Nanobody design against a Mov34/MPN/PAD-1 family protein

This site sets hydrophobic side chains beside acidic ones, so a binder must cover nonpolar surface without leaving carboxylates cut off from both water and polar partners. The target is a Mov34/MPN/PAD-1 family protein from the DPANN group. All structures and binding outcomes here come from evaluating modelled interfaces, and none is measured.

Target sequence: MAWKIKHTVVHAILESAKHTYPDEFIALLGGNNKEQTITELVILPAIFGSEHAELRTDLLPFNANTVGSIHSHPGYSNRPSPEDLDTFAELGPIHLIVCEPFTEHNMAAYDQNGRKIQLQIVSEIQQK

Starting nanobody: QVQLQESGGGLVQAGGSLRLSCAASGSISSSNFMGWYRQAPGKQRELLASILVPGVPIYADSVKDRFTISRDNAKNTVYLQINSLKPEDTAVYYCNSVRLLRGYRIDAYWGQGTQVTVSS

Modelled complex:
């Protein structure tokens, strides 16, 4: 079964990878695991300094809306490294890697075991 | 170490505008999320806007129409344009920088804040 991703998320990933090159871009993916959909990049939780008595809970990677991860490779391979595979096992069912040149054709999707899976780019995702 | 310095706060009449700036120094990457929060007396710090790269901003619903975040990577500076100011916008405004690292740990930094006071 193919995972679906909104084109707006793909655009944000590709632009981010280009702007961070030659460093890796790394982010979390938001969506719905039941529907196998990716609808947003997750806003990273903020950490207050130790001097703030009101340090509140951060947003955990395991909240119901987080489905996986995305990172870029500065190079021409979108295959996962051994380190990537360890990370995939911890962070949800869907993982994306994009390589140079940073285009839609060079984005690949993997399951949590690092097996390649099908990814469909869509203009919108309907609620059921 | 990353250091963040906010500027551009001050006293302004209701209906006015301010442009806040956050200059970053140290080892900051263009892959850092840069964001603006505010904290009014007796309230929790709330997220207003976040930006990863130019052209990809994220806003809280409460400020989407009035606030604009932008980023100049060449200057390592993030801006928050605040329009149509209301007395309830009175707060300390904080810049932050957040990056997800390998191993999916979070690296975060905060500025000291800049006071915005909106008079009627």
């Amino acid at each position: 079964m193919a995972w679906k991703i909104k084109h707006t998320v793909v655009h944000a990933i590709l632009e981010s990878a280009k702007h961070t090159y030659p460093d890796e871009f790394i982010a979390l993916l938001g969506g719905n695991n039941k529907e196998q959909t990716i609808t947003e990049l997750v806003i990273l939780p903020a950490i207050f300094g130790s001097e703030h008595a009101e340090l509140r809970t951060d947003l955990l990677p395991f909240n119901a809306n987080t489905v996986g991860s995305i990172h870029s490779h500065p190079g021409y391979s979108n295959r996962p490294s051994p380190e990537d595979l360890d990370t995939f096992a911890e962070l949800g069912p869907i993982h994306l890697i994009v390589c140079e040149p940073f285009t839609e054709h060079n984005m690949a999707a993997y399951d949590q075991n690092g097996r390649k899976i099908q990814l469909q780019i869509v203009s919108e995702i309907q609620q059921k | 170490q990353v250091q963040l310095q906010e500027s551009g706060g001050g006293l302004v009449q209701a209906g006015g505008s301010l442009r806040l700036s956050c200059a970053a120094s140290g080892s900051i990457s263009s892959s850092n999320f840069m964001g603006w929060y505010r904290q009014a007396p007796g309230k929790q710090r709330e997220l207003l806007a976040s930006i990863l790269v130019p052209g990809v901003p994220i806003y809280a619903d409460s400020v989407k129409d009035r606030f604009t975040i932008s980023r100049d990577n060449a200057k390592n500076t993030v801006y928050l344009q605040i329009n149509s100011l209301k007395p309830e916008d009175t707060a300390v405004y904080y810049c932050n920088s957040v990056r997800l690292l390998r191993g999916y740990r979070i690296d975060a930094y905060w500025g000291q804040g800049t006071q915005v006071t909106v008079s009627s």

Numbering runs sequentially along each chain, not by an antibody scheme. Residues belong to the nanobody unless marked as the target's. Each candidate is made from, and compared with, the best design so far.

1. V98P and R102W change two CDR3 residues: V98 rests on target L44, and R102 forms salt bridges with target E24 and D84. Predicted affinity decreases, and the starting design stays. The model finds no reliable pose. Proline may distort the loop, or tryptophan may fit poorly among the acids.

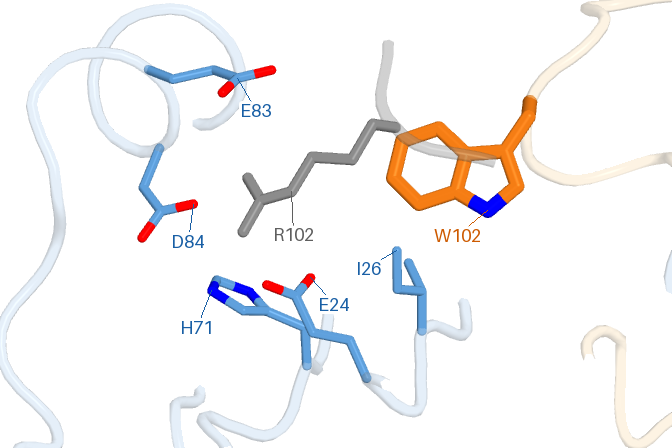
R102W overlaid on the earlier pose, with the old side chain gray, the new one orange, and target residues including E24, E83 and D84 blue. The close-ups each come from a single predicted structure, whose polar contacts are dashed; the text counts only contacts that most of the models share.

2. R102Y removes the same salt bridges, while G103R replaces a CDR3 glycine with no stable contact. The pair is computed to be favorable and is carried forward. The pose shifts: Y102 hydrogen-bonds to target E83, and R103 lies against that glutamate. F33 gains packing on target F25 and I43, while L47 leaves the latter. The benefit may come from either side chain or from the repositioning.

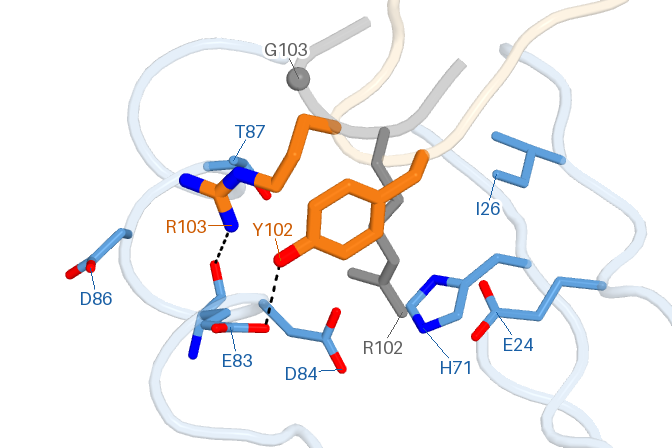
R102Y and G103R with target E24, E83 and D84.

3. S30H and S31K alter CDR1, where the S30 backbone hydrogen-bonds to target H19 and S31 touches target T20. Predicted affinity increases, and both mutations are kept. H30 retains the bond and adds packing on target H19. K31 still touches target T20, and both K31 and R99 now form salt bridges with target D23. Better charge pairing plausibly contributes, although neither mutation is tested alone.

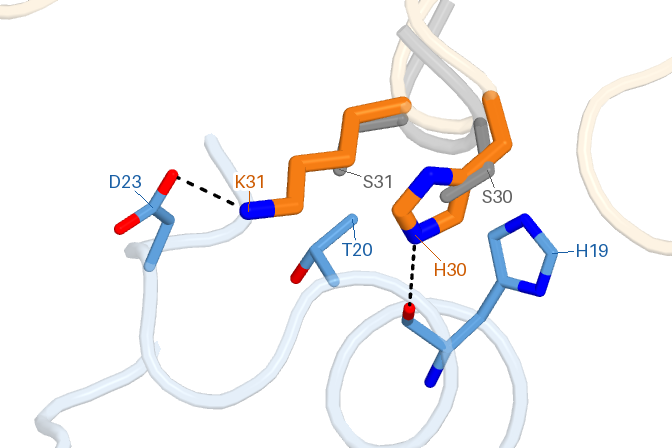
S30H and S31K with target H19, T20 and D23.

4. Y104W and A108G both fall in CDR3. Y104 sits among target I26, L28, T87 and L91 and hydrogen-bonds to target S69, while A108 grazes target S50 and H52. By the model, this candidate is far less likely to bind, and it is dropped. Its placement is uncertain. The larger ring may crowd its neighbors, or glycine may loosen the loop.

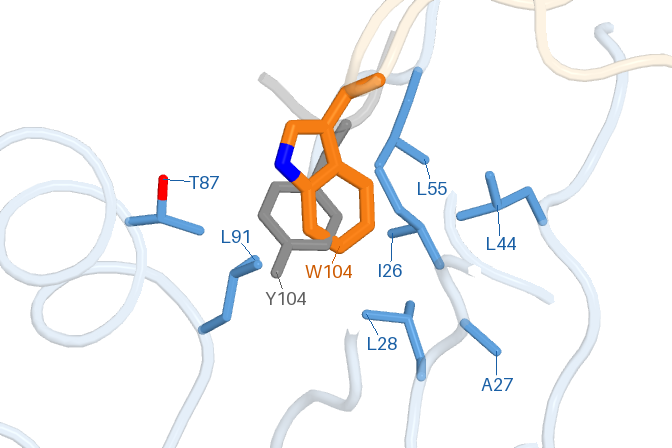
Y104W with target I26, L28, T87 and L91.

5. S50R changes a CDR2 serine lying against target I43, and Y102I removes the hydrogen bond to target E83. Predicted affinity decreases sharply, so neither is kept. No dependable pose emerges. A long, charged arginine probably suits the nonpolar contact poorly, and isoleucine offers the acid no polar partner.

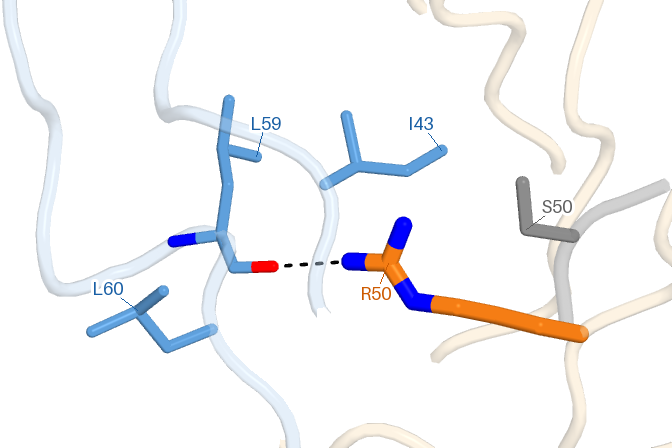
S50R with target I43, L59 and L60.

6. K31R replaces the lysine contacting target T20 and D23, and L100I reshapes the CDR3 leucine seated on target I26, A27 and L28. The pair is computed to be strongly unfavorable and is discarded. Charge and hydrophobicity are conserved, which suggests that shape matters at one or both positions, but there is no trustworthy pose to check.

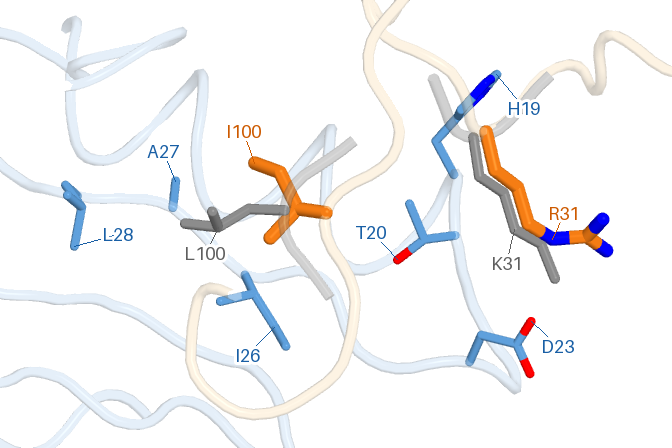
K31R and L100I overlaid on the earlier pose, with target T20, D23, I26 and L28.

7. I106T and D107T change adjacent CDR3 residues. I106 packs against target L44, P45, I47 and F48, while D107 only brushes target H52. Predicted affinity decreases greatly, and the best design so far stands. The new contacts are unresolved, but a smaller, more polar residue at 106 may cover the hydrophobic patch less well.

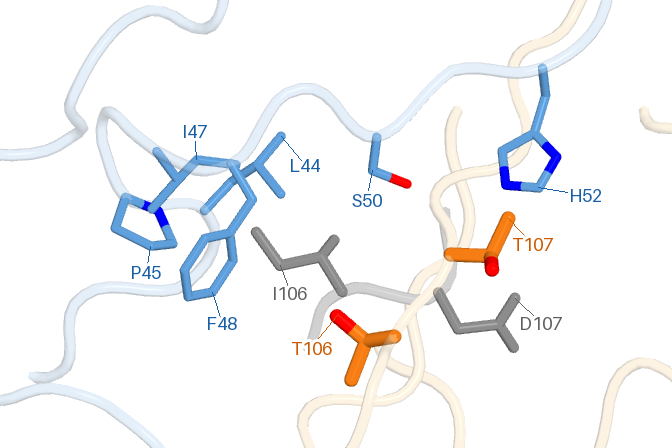
I106T and D107T overlaid on the earlier pose, with target L44, I47, F48 and H52.

8. V56P replaces a CDR2 valine touching target A12, and D107E lengthens the acid near target H52. The model rates this candidate much less likely to bind, and it is set aside. It cannot be placed with confidence. Proline may strain CDR2, or glutamate may carry its charge too close to the acidic target.

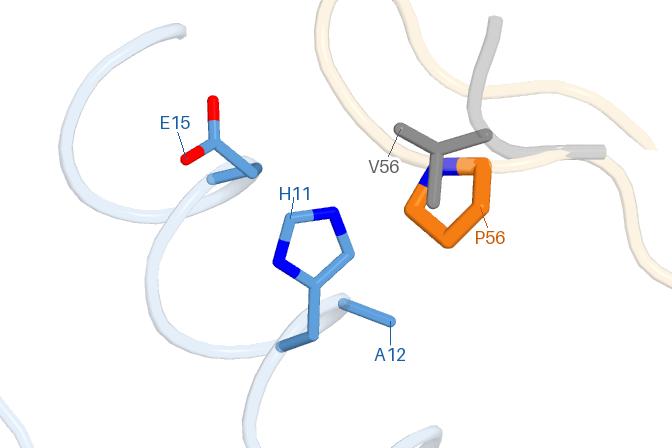
V56P overlaid on the earlier pose, with target H11, A12 and E15.

9. V53P changes the CDR2 valine against the target helix at E15 and H19, and L100M replaces the leucine on target I26, A27 and L28. The combination is computed to be highly unfavorable and is not kept. No clear pose results. Proline may disturb the helix-facing loop, while flexible methionine may fit less snugly than leucine.

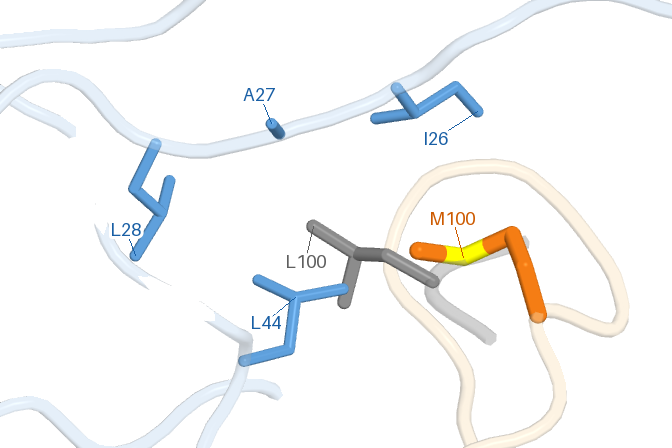
L100M with target I26, A27, L28 and L44.

10. L52S shortens a CDR2 leucine touching target S16, H19 and F25. R99Y replaces the CDR3 arginine that pairs with target D23 and hydrogen-bonds to the backbone of target E24. Predicted affinity decreases steeply, and both are dropped. The binding geometry is uncertain, but lost nonpolar packing and lost charge pairing could each contribute.

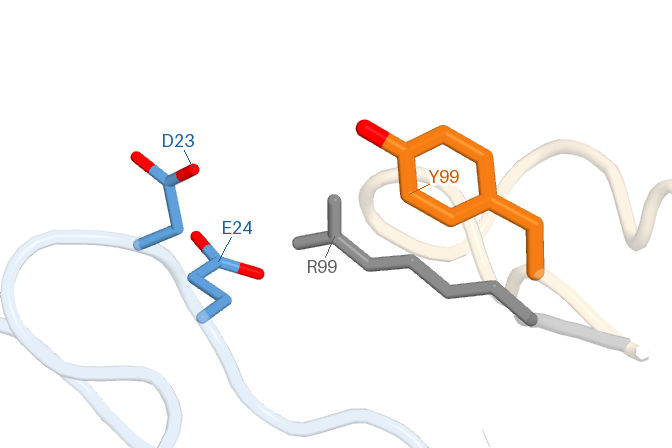
R99Y overlaid on the earlier pose, with target D23 and E24.

11. K31I removes the charge paired with target D23, and S50D replaces the serine against target I43. This candidate is far less likely to bind, by the model, and is discarded. No convincing pose is found. Isoleucine cannot form the salt bridge, and burying aspartate against a hydrophobic side chain is probably costly.

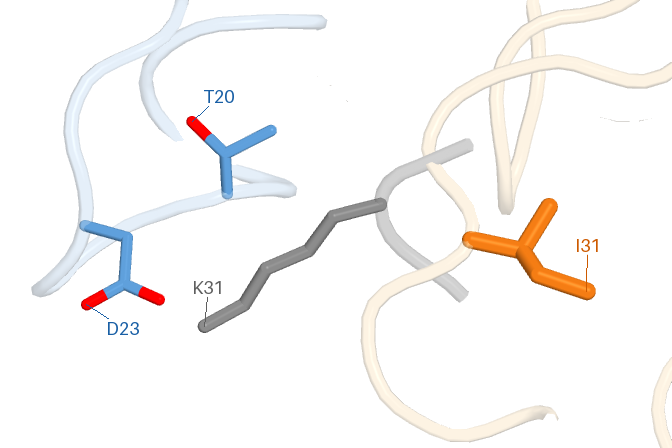
K31I overlaid on the earlier pose, with target T20 and D23.

12. Y102R restores arginine where tyrosine hydrogen-bonds to target E83, and A108H enlarges the alanine that skims target S50 and H52. Predicted affinity increases, and both are carried forward. In a shifted pose, R102 forms salt bridges with target E24, E83 and D84, hydrogen-bonds to target H71 and touches target I26. H108 lies against target I47, S50 and E51, hydrogen-bonding to the backbone of the last two. Y104 leaves target I26, L28 and S69 for target T57 and a hydrogen bond to target E90. Fuller pairing of the acidic cluster and the added histidine contacts may both help.

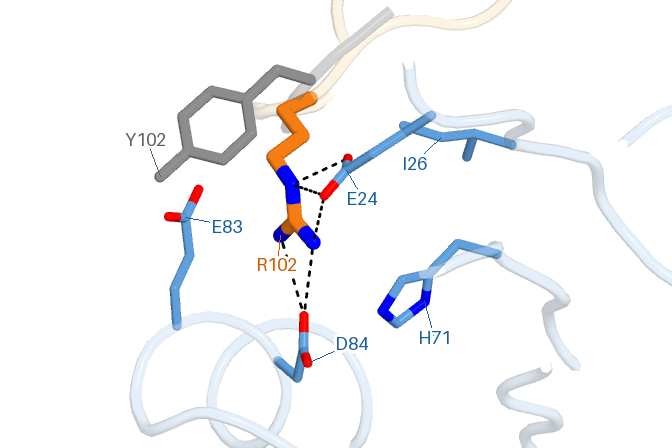
Y102R with target E24, H71, E83 and D84.

13. K31S and H108A return two positions to their starting residues. K31 engages target T20 and D23, and H108 engages target I47, S50 and E51. The reversal is computed to be strongly unfavorable and is not adopted. S31 makes no lasting contact, and A108 keeps only the backbone bond to target E51. The lost side-chain contacts likely explain the drop, though their shares cannot be separated.

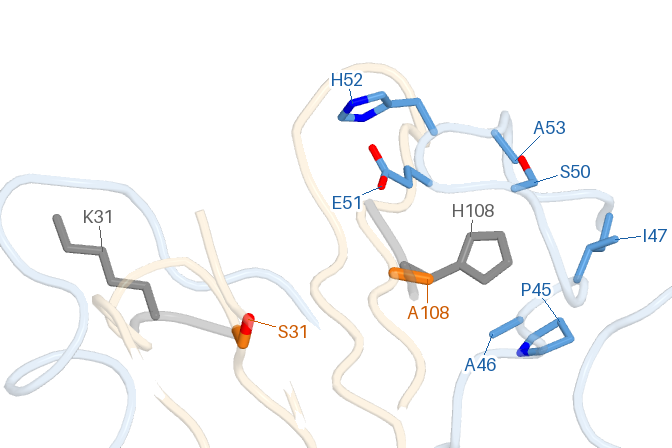
The H108A and K31S candidate, with target I47, S50, E51 and H52.

14. R102N shortens the residue bridging target E24, E83 and D84, and H108L replaces the histidine against target I47, S50 and E51. Predicted affinity decreases markedly, and neither is retained. The model settles on no reliable pose. Asparagine lacks arginine's reach and charge, and a leucine side chain cannot hydrogen-bond, so either could be responsible.

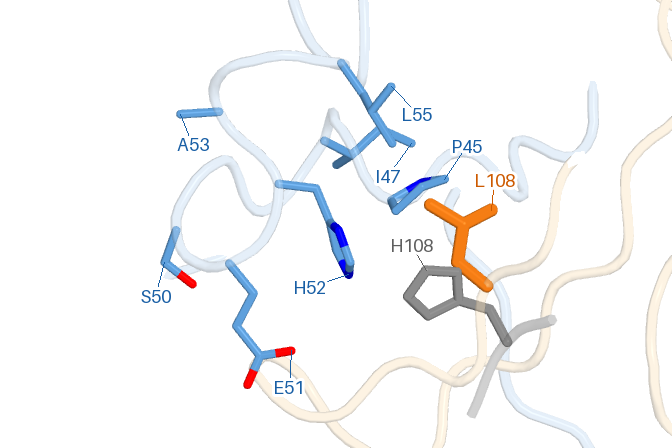
H108L with target I47, S50 and E51.

15. L100H replaces the leucine on target I26, A27 and L28, and D107E extends the aspartate that now hydrogen-bonds to target H52. By the model, binding is much less likely, and the candidate is dropped. Its contacts cannot be assigned. Histidine may fit the nonpolar patch poorly, or the longer acid may misalign the hydrogen bond.

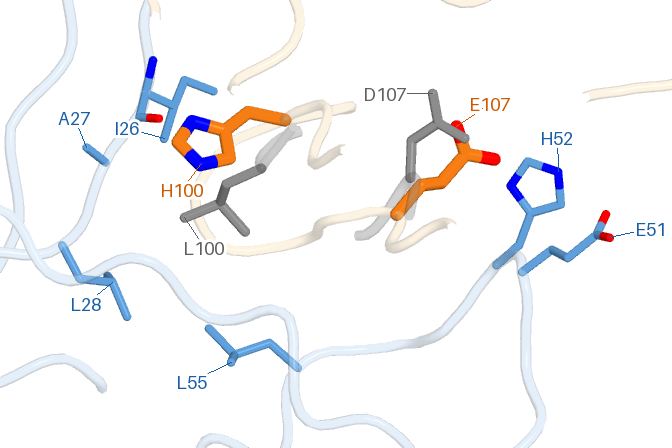
L100H and D107E overlaid on the earlier pose, with target I26, A27, L28 and H52.

16. V98I enlarges a valine in faint contact with target I43 and L44. I106M replaces an isoleucine that now touches target L55 and pairs its backbone with target A53. The pair is computed to be unfavorable and is not kept. I98 packs against target L44 and P45, M106 preserves both contacts, and Y104 gains target T87. However, K31 loses its hydrogen bond to target T20, and H108 leaves target I47. These mixed changes do not clearly explain the result.

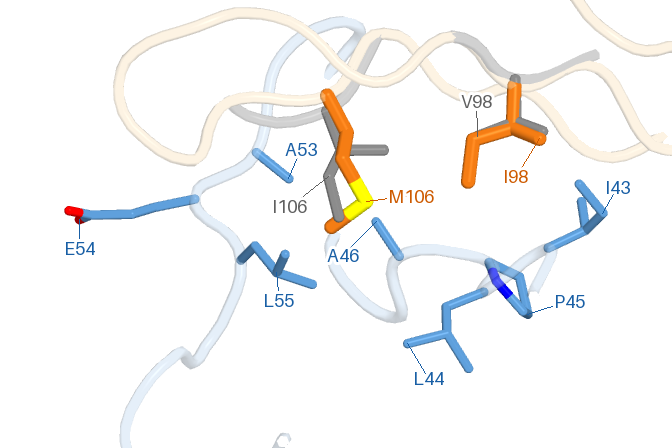
V98I and I106M with target L44, P45, A53 and L55.

The best design overall is candidate 12, which carries S30H, S31K, G103R and A108H, with the original arginine back at 102. Its predicted affinity is far higher than that of the starting nanobody, and its interface is modelled with moderate confidence.

Final nanobody: QVQLQESGGGLVQAGGSLRLSCAASGSISHKNFMGWYRQAPGKQRELLASILVPGVPIYADSVKDRFTISRDNAKNTVYLQINSLKPEDTAVYYCNSVRLLRRYRIDHYWGQGTQVTVSS

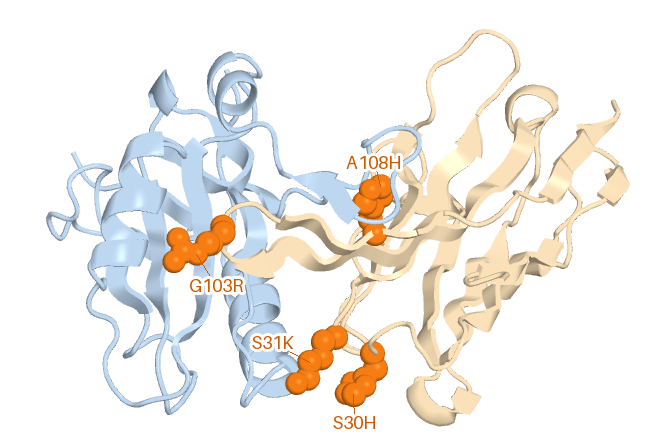
The final complex, with the target pale blue, the nanobody pale orange, and side chains that differ from the start as orange spheres.

The predictions favor positive charge facing the target's acids: K31 and R99 at target D23, R102 among target E24, E83 and D84, and R103 at target E83. Tyrosine at 102 also appears in a favorable pair, so arginine is not the only workable residue there. Histidine appears to suit position 30, against target H19, and position 108, against target I47, S50 and E51. The backbones of Y104, I106 and H108 pair with target L55, A53 and E51, much like a neighboring strand.

The favored nonpolar contacts are L100 on target I26, A27 and L28, F33 and I58 around target I43, and L52, V53 and V56 along the target helix. Because mutations come in pairs, warnings about single positions are inferences. With that limit, the predictions favor keeping K31, L52, R99, L100, Y104, I106, D107 and H108, since even conservative swaps appear in unfavorable candidates. They also favor avoiding charge at nanobody position 50 and proline at 53, 56 or 98.